# Side-chain swaps in a minibinder against an ECF sigma factor

The target is an RNA polymerase sigma-70 factor of the ECF subfamily, from a Clostridiales bacterium. Its site combines a loop with a leucine-rich helical surface bordered by charged residues.

Target sequence: MTNQAFTEAVIRMTPTLYRIARGQLLIEADQQDAVQEAIRRSWEKRNSLKNERYLQTWVIRILLNVCHDIQRHGKREFPIEELPEQQQEAPDYIDLRDALFRLQEKERVPVILHYVEGYDVKHVAEILKIPVNSVKTRLMRARAHLRDILNEEALEDNETK

Starting minibinder, 63 residues: ETIMDQLIKLGAQAKESNSEEAKRIFRKAARKFFSDDSDEEKTIKLIERLKKLLKELKEERKQ

Predicted complex (target, then binder):
């Protein structure tokens, strides 16, 4: 694959990379940093890609690793005590984006890839390098957790049938 | 656009609206979508109710 063909292909997938990063990282600056870093790592390692048909899967996997790294360093350079008195109050309303960020990463990633980006279970398994049955199990658990998170009935009278 | 995409967007719009009815409809749609007996047709119906309400609320604000 030529350097020009590689660059053009990565540019074409950039919107997908931002949508995935937006699903993994709350802060837009972190999303931008993740996409830029994933592109940089992809370029640096481009000669490691043996089959061009896997380029998108390979770049997405790099992006997910970058997002994981950012989440592990999730305090950035700011002291934690400057950010959040916000977590002292339970919110009356939780939207779906907030609920997704309450999931563990191993459940959130399959949800974003499958339900938001539209990859079928087989392609999600290829991206994550895990068995198809593991993807199915993670999606099942994610759905149950999302249902529980969104079903805070004690905070709302919503038992209409 | 997937049902999940719509729920994410509409959930955020319901939050910005400050409408308790919009928030309640969103929760019903999301719960139906993620339930063990998920009903895509009912989920879409709730999504359309929510879209209509949010559009009406936005138009009221322009007055």
């Amino acid at each position: 694959m030529t350097n020009q063909a590689f660059t053009e292909a990565v540019i074409r997938m950039t919107p997908t990379l931002y949508r995935i990063a937006r699903g993994q990282l709350l802060i837009e600056a972190d999303q931008q940093d993740a996409v830029q870093e994933a592109i940089r790592r992809s370029w640096e390692k481009r000669n490691s890609l043996k089959n061009e048909r896997y380029l998108q899967t390979w770049v997405i996997r790099i992006l997910l690793n970058v997002c994981h790294d950012i989440q592990r360093h999730g305090k950035r350079e700011f002291p934690i005590e400057e950010l959040p008195e916000q977590q002292q109050e339970a919110p009356d309303y939780i939207d779906l984006r907030d609920a997704l960020f309450r999931l563990q990463e191993k459940e959130r990633v399959p949800v974003i890839l499958h339900y938001v980006e539209g990859y079928d279970v087989k392609h999600v398994a290829e991206i994550l390098k895990i068995p198809v049955n593991s993807v199915k199990t993670r999606l099942m658990r994610a759905r149950a957790h999302l249902r529980d998170i969104l079903n805070e009935e004690a905070l709302e009278d919503n038992e209409t049938k | 656009e997937t049902i999940m995409d719509q729920l994410i967007k509409l959930g955020a719009q319901a939050k910005e609206s400050n409408s308790e009815e919009a928030k309640r409809i969103f929760r019903k749609a999301a719960r139906k979508f993620f339930s063990d007996d998920s009903d895509e047709e009912k989920t879409i119906k709730l999504i359309e109710r929510l879209k209509k309400l949010l559009k009406e609320l936005k138009e009221e604000r322009k007055q």

All structures and binding outcomes here are predictions, with no measured affinities behind them. Each round tests one swap against the reference, the best design so far.

## Glutamine in place of Phe34

What does glutamine do at this position in the binder's second helix?

The variant is predicted to bind far more weakly. Phe34 rests against target Leu96, Leu146, Arg147 and Leu150, whereas the glutamine version cannot be placed reliably. A polar amide probably suits these leucines poorly.

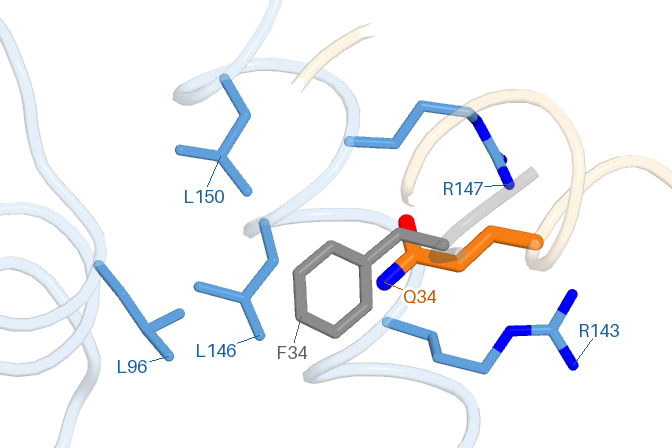
Glutamine (orange) in place of Phe34 (gray), with target Leu96, Arg143, Leu146, Arg147 and Leu150 (blue). Throughout, dashed lines are the polar contacts of just the one model drawn; some don't hold up in repeat predictions, and the text doesn't count them.

## Proline in place of Lys15

How does proline fare in the first helix?

It scores far below the reference, with no dependable binding geometry. Lys15 lies against target Tyr93 and forms a salt bridge with target Asp98. Proline removes that charge and may also distort the helix.

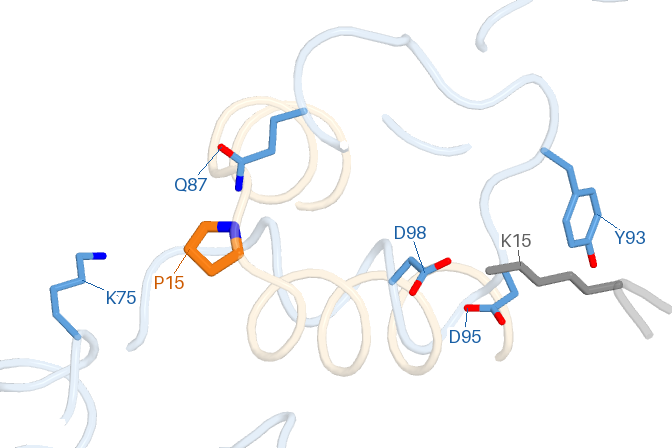
Proline in place of Lys15, overlaid on the earlier pose, with target residues including Tyr93, Asp95 and Asp98.

## Glutamate in place of Leu7

What follows when binder position 7 becomes acidic?

Predicted binding is much worse. Leu7 meets target Leu96, and glutamate leaves the complex uncertain, plausibly because a charge is costly beside a hydrophobic partner.

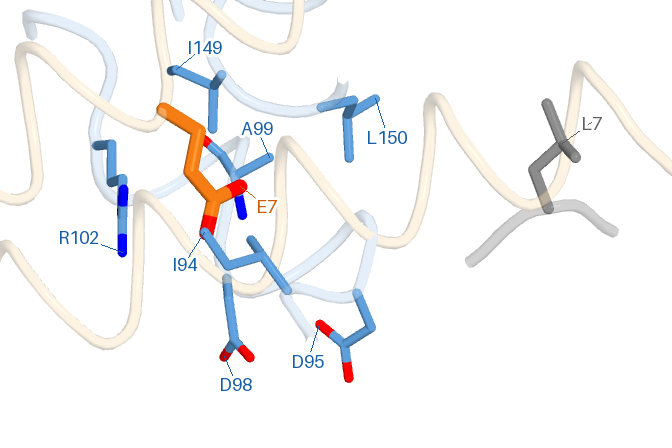
Glutamate in place of Leu7, overlaid on the earlier pose, with target residues including Ile94, Asp95, Asp98 and Arg102.

## Glycine in place of Ala12

Does removing this methyl group matter?

The design scores level with the reference. Either residue only grazes target Asp95, so little seems to be at stake.

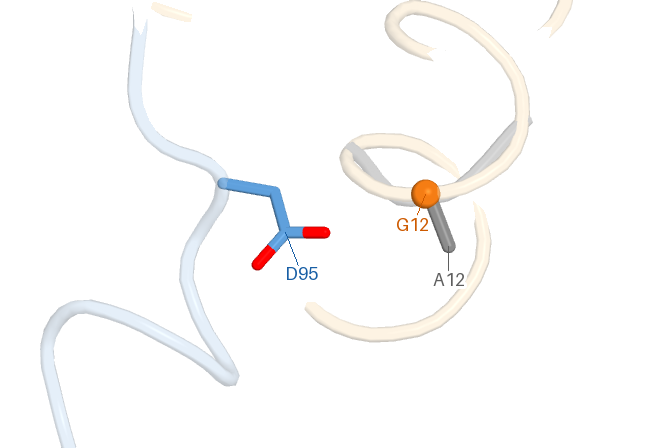
Glycine in place of Ala12, with target Asp95.

## Valine in place of Ala14

What comes of a larger side chain here?

It underperforms in silico. Valine settles against target Tyr93, which alanine hardly reaches, but binder Phe26 loses contact with target Asp95. That loss, or valine's lower helix propensity, may outweigh the gain.

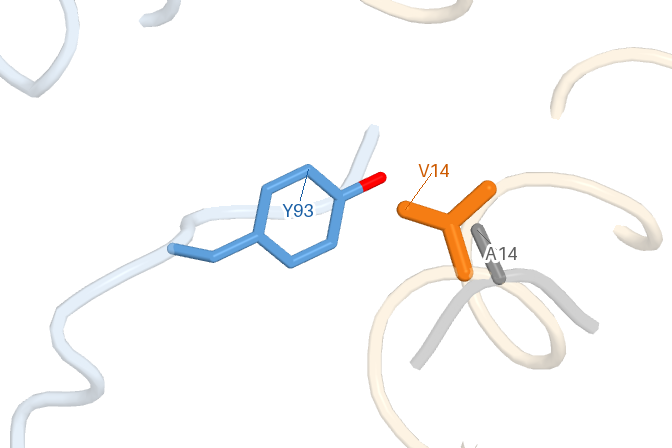
Valine in place of Ala14, with target Tyr93.

## Tyrosine in place of Leu7

How does an aromatic ring compare with leucine?

The variant is predicted to bind far worse. No convincing arrangement replaces the one in which Leu7 touches target Leu96. Tyrosine may be too bulky for the space.

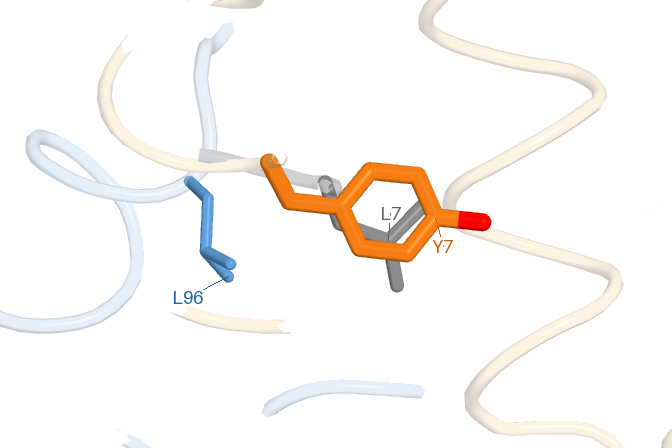
Tyrosine in place of Leu7, with target Leu96.

## Tyrosine in place of Phe34

What difference does one added hydroxyl make?

The design scores far below the reference, and its placement is unresolved. Where phenylalanine sits among target Leu96, Leu146 and Leu150, the hydroxyl probably brings unwelcome length and polarity.

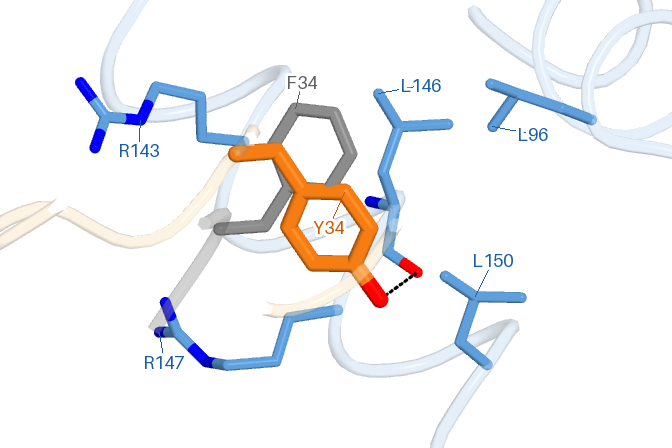
Tyrosine in place of Phe34, with target Leu96, Arg143, Leu146, Arg147 and Leu150.

## Isoleucine in place of Leu7

What happens with leucine's isomer?

It underperforms heavily in silico, yielding no trustworthy complex. Since glutamate and tyrosine also fare badly, the fit beside target Leu96 seems to depend on leucine's shape as well as its hydrophobicity.

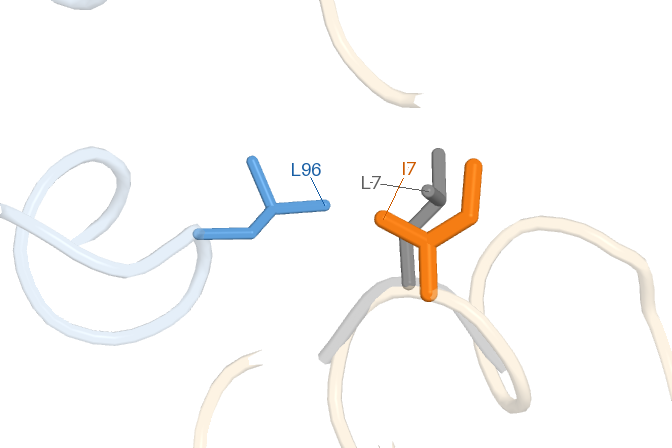
Isoleucine in place of Leu7, with target Leu96.

## Asparagine in place of Met4

How does a short amide do early in the first helix?

Binding is predicted to be much weaker. Met4 spans target Leu96, Leu100, Tyr115 and Val116, while the variant has no well-defined position. Asparagine is probably too short and polar for this patch.

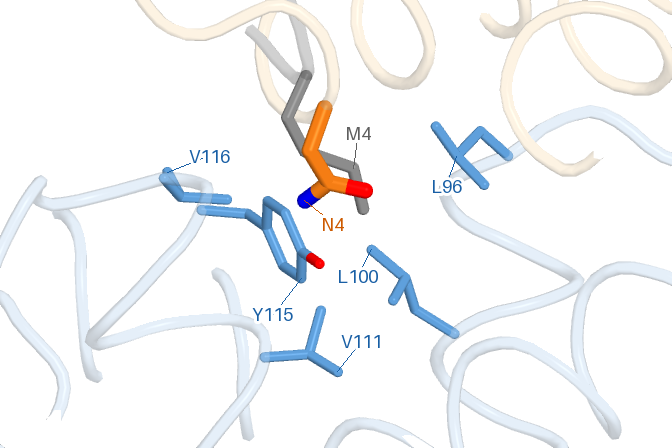
Asparagine in place of Met4, overlaid on the earlier pose, with target Leu96, Leu100, Val111, Tyr115 and Val116.

## Leucine in place of Phe34

What if an aliphatic side chain replaces the ring?

This design is predicted to bind far more tightly and replaces the starting design as the reference. Leucine keeps the packing with target Leu146 and Arg147 and the backbone hydrogen bond to Arg147, trading target Leu96 and Leu150 for Arg143.

Binder Arg31 gains a hydrogen bond to the target's Arg147 backbone, and binder Asp36 a salt bridge with target Arg143. Meanwhile, binder Ser35 loses its backbone bond to that Arg143, and binder Met4 leaves target Leu100. Unlike glutamine or tyrosine, leucine is both compact and nonpolar, which may let this end of the helix seat better.

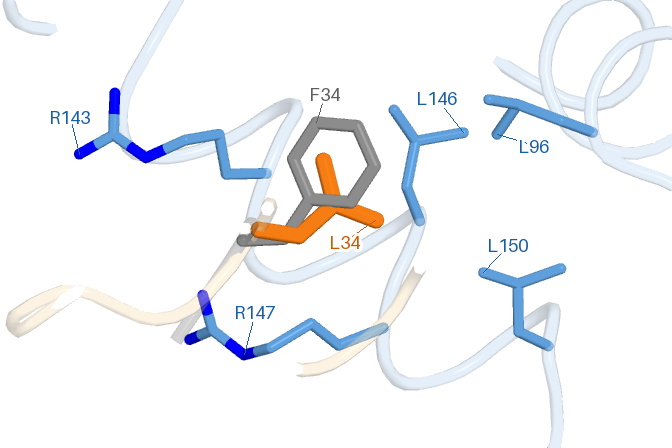
Leucine in place of Phe34, with target Leu96, Arg143, Leu146, Arg147 and Leu150.

## Proline in place of Lys23

How does the second helix respond to proline?

The variant scores below the new reference. Both residues lean on target Tyr93, but binder Arg31 loses its bond to the target's Arg147 backbone, perhaps because proline shifts the helix.

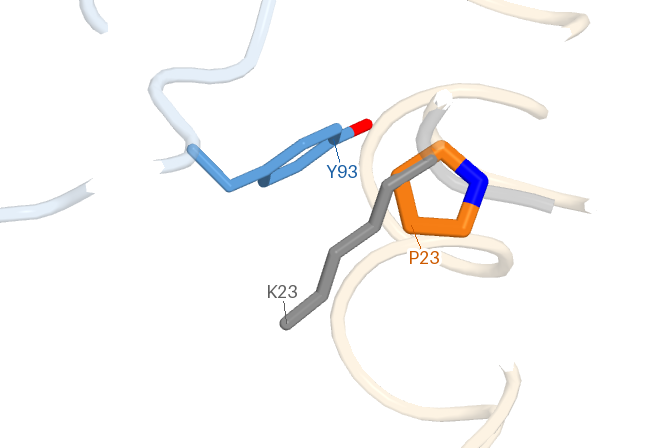
Proline in place of Lys23, with target Tyr93.

## Lysine in place of Arg27

Does the choice of positive side chain matter here?

Predicted binding is about the same. Arginine only skims target Asp92 and Leu150, while lysine lies against target Tyr93, a contact that brings no evident benefit.

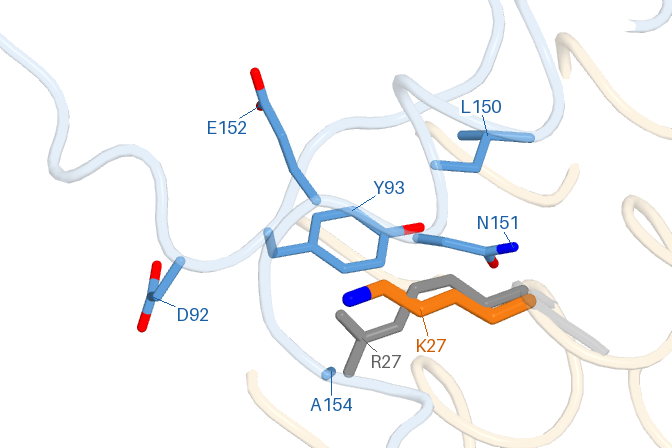
Lysine in place of Arg27, with target residues including Asp92, Tyr93 and Leu150.

## Tyrosine in place of Lys23

What does an aromatic residue do at binder position 23?

It outperforms the reference in silico and is carried forward alongside Leu34. Lysine packs against target Tyr93 alone; tyrosine also reaches target Ile94 and hydrogen-bonds to its backbone. This broader hold on the loop may explain the gain.

Elsewhere, binder Lys15 picks up target Asp95, binder Phe26 exchanges target Tyr93 for Leu150, and binder Gly11 loses its backbone bond to target Tyr93.

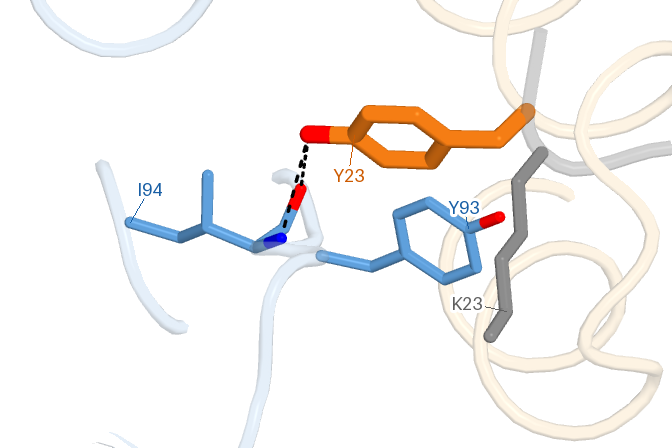
Tyrosine in place of Lys23, with target Tyr93 and Ile94.

## Asparagine in place of Arg31

What results from a shorter, neutral side chain?

The design scores on a par with the reference. Arginine bonds to the target's Arg147 backbone and rests on target Asn151, whereas asparagine hydrogen-bonds to that Asn151. The new bond may compensate, although binder Arg27 also loses its bond to the target's Leu150 backbone.

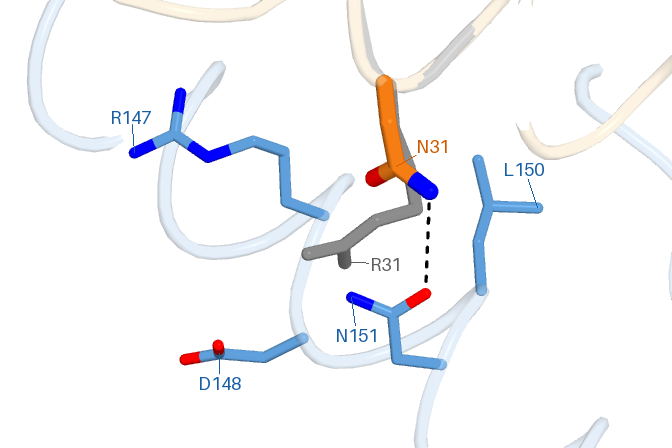
Asparagine in place of Arg31, with target Arg147, Asp148, Leu150 and Asn151.

## Glutamine in place of Lys15

How does an uncharged polar residue compare with this lysine?

It is predicted to bind more weakly. Glutamine stays against target Tyr93 and bonds to its backbone, but gives up contact with target Asp95 and the salt bridge with Asp98. As glutamine suits helices, this suggests more clearly than proline does that the charge matters.

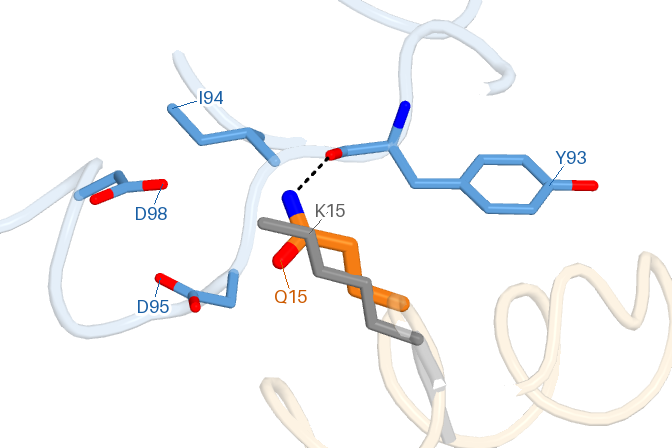
Glutamine in place of Lys15, with target Tyr93, Ile94, Asp95 and Asp98.

## Alanine in place of Lys52

What does trimming a side chain in the third helix do?

Performance in silico is essentially unchanged, consistent with neither residue making steady contact with the target.

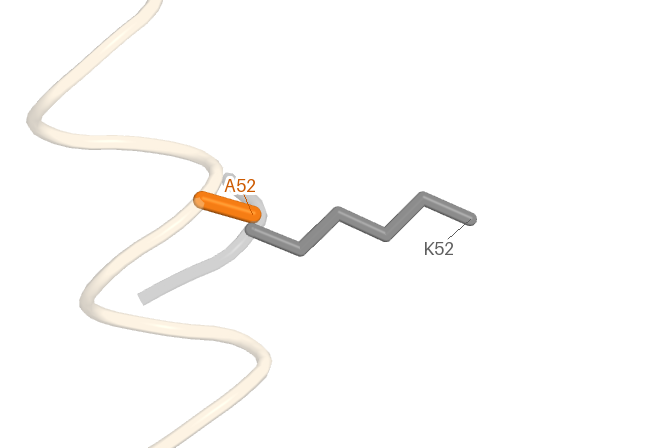
Alanine in place of Lys52, with no target residue near enough to show.

## Lysine in place of Arg27, alongside Tyr23

How does this swap fare now that the binder carries Tyr23?

It again scores about even. Here arginine packs against target Leu150 and bonds to its backbone, while lysine merely brushes target Leu150 through Glu153. The contacts do not explain why that loss costs so little.

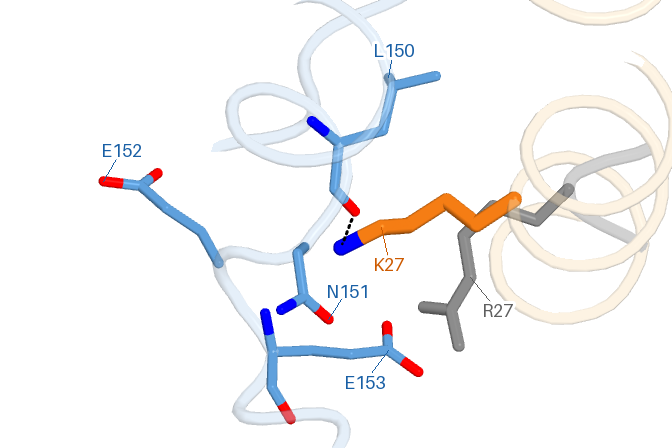
Lysine in place of Arg27, with target Leu150, Asn151, Glu152 and Glu153.

## Methionine in place of Ser19

What does a longer, nonpolar residue do in this binder loop?

The variant is predicted to bind about as well, and the reference stands. Both residues have only glancing contact with target Tyr93. Binder Arg27 loses its bond to the target's Leu150 backbone, again without apparent cost.

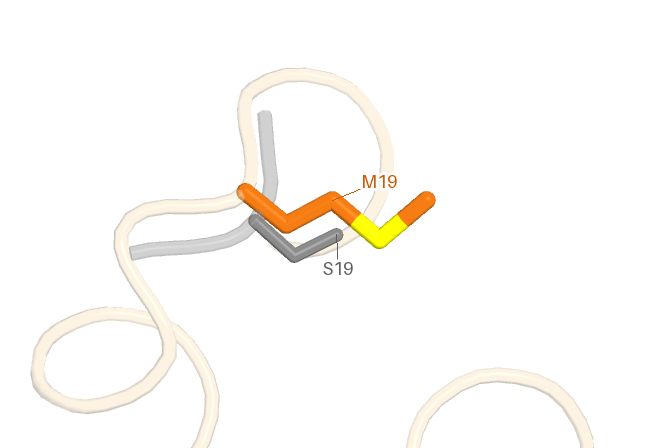
Methionine in place of Ser19, with no target residue near enough to show.

## The design with Leu34 and Tyr23

The best design overall carries leucine in place of Phe34 and tyrosine in place of Lys23. It is predicted to bind far better than the start, with a confidently modelled interface.

Final sequence: ETIMDQLIKLGAQAKESNSEEAYRIFRKAARKFLSDDSDEEKTIKLIERLKKLLKELKEERKQ

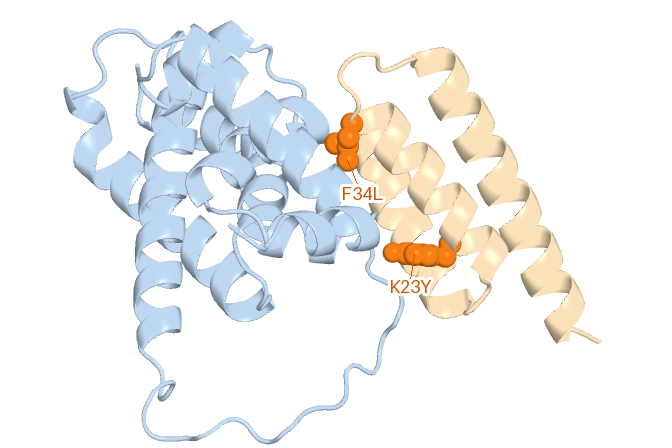
The final complex, with the target pale blue, the binder pale orange and the changed side chains, Tyr23 and Leu34, as orange spheres.

## What this target wants from a binder

The predictions favor a closely fitted hydrophobic center: binder Met4 against target Leu96, Tyr115 and Val116, leucine at binder position 34 against target Arg143, Leu146 and Arg147, and leucine retained at binder position 7. Binder Ile8, Phe26 and Phe33 add nonpolar packing, though no swap tests them.

Around the target loop, they favor binder Tyr23, which combines packing with a hydrogen bond, and a positive charge at binder position 15 facing target Asp98. Binder positions 12, 19, 27, 31 and 52 tolerate the swaps tried.

On the binder, the predictions argue against polar groups at positions 4 and 34, altered shape or charge at 7, valine at 14, a neutral residue at 15, and proline at 15 or 23.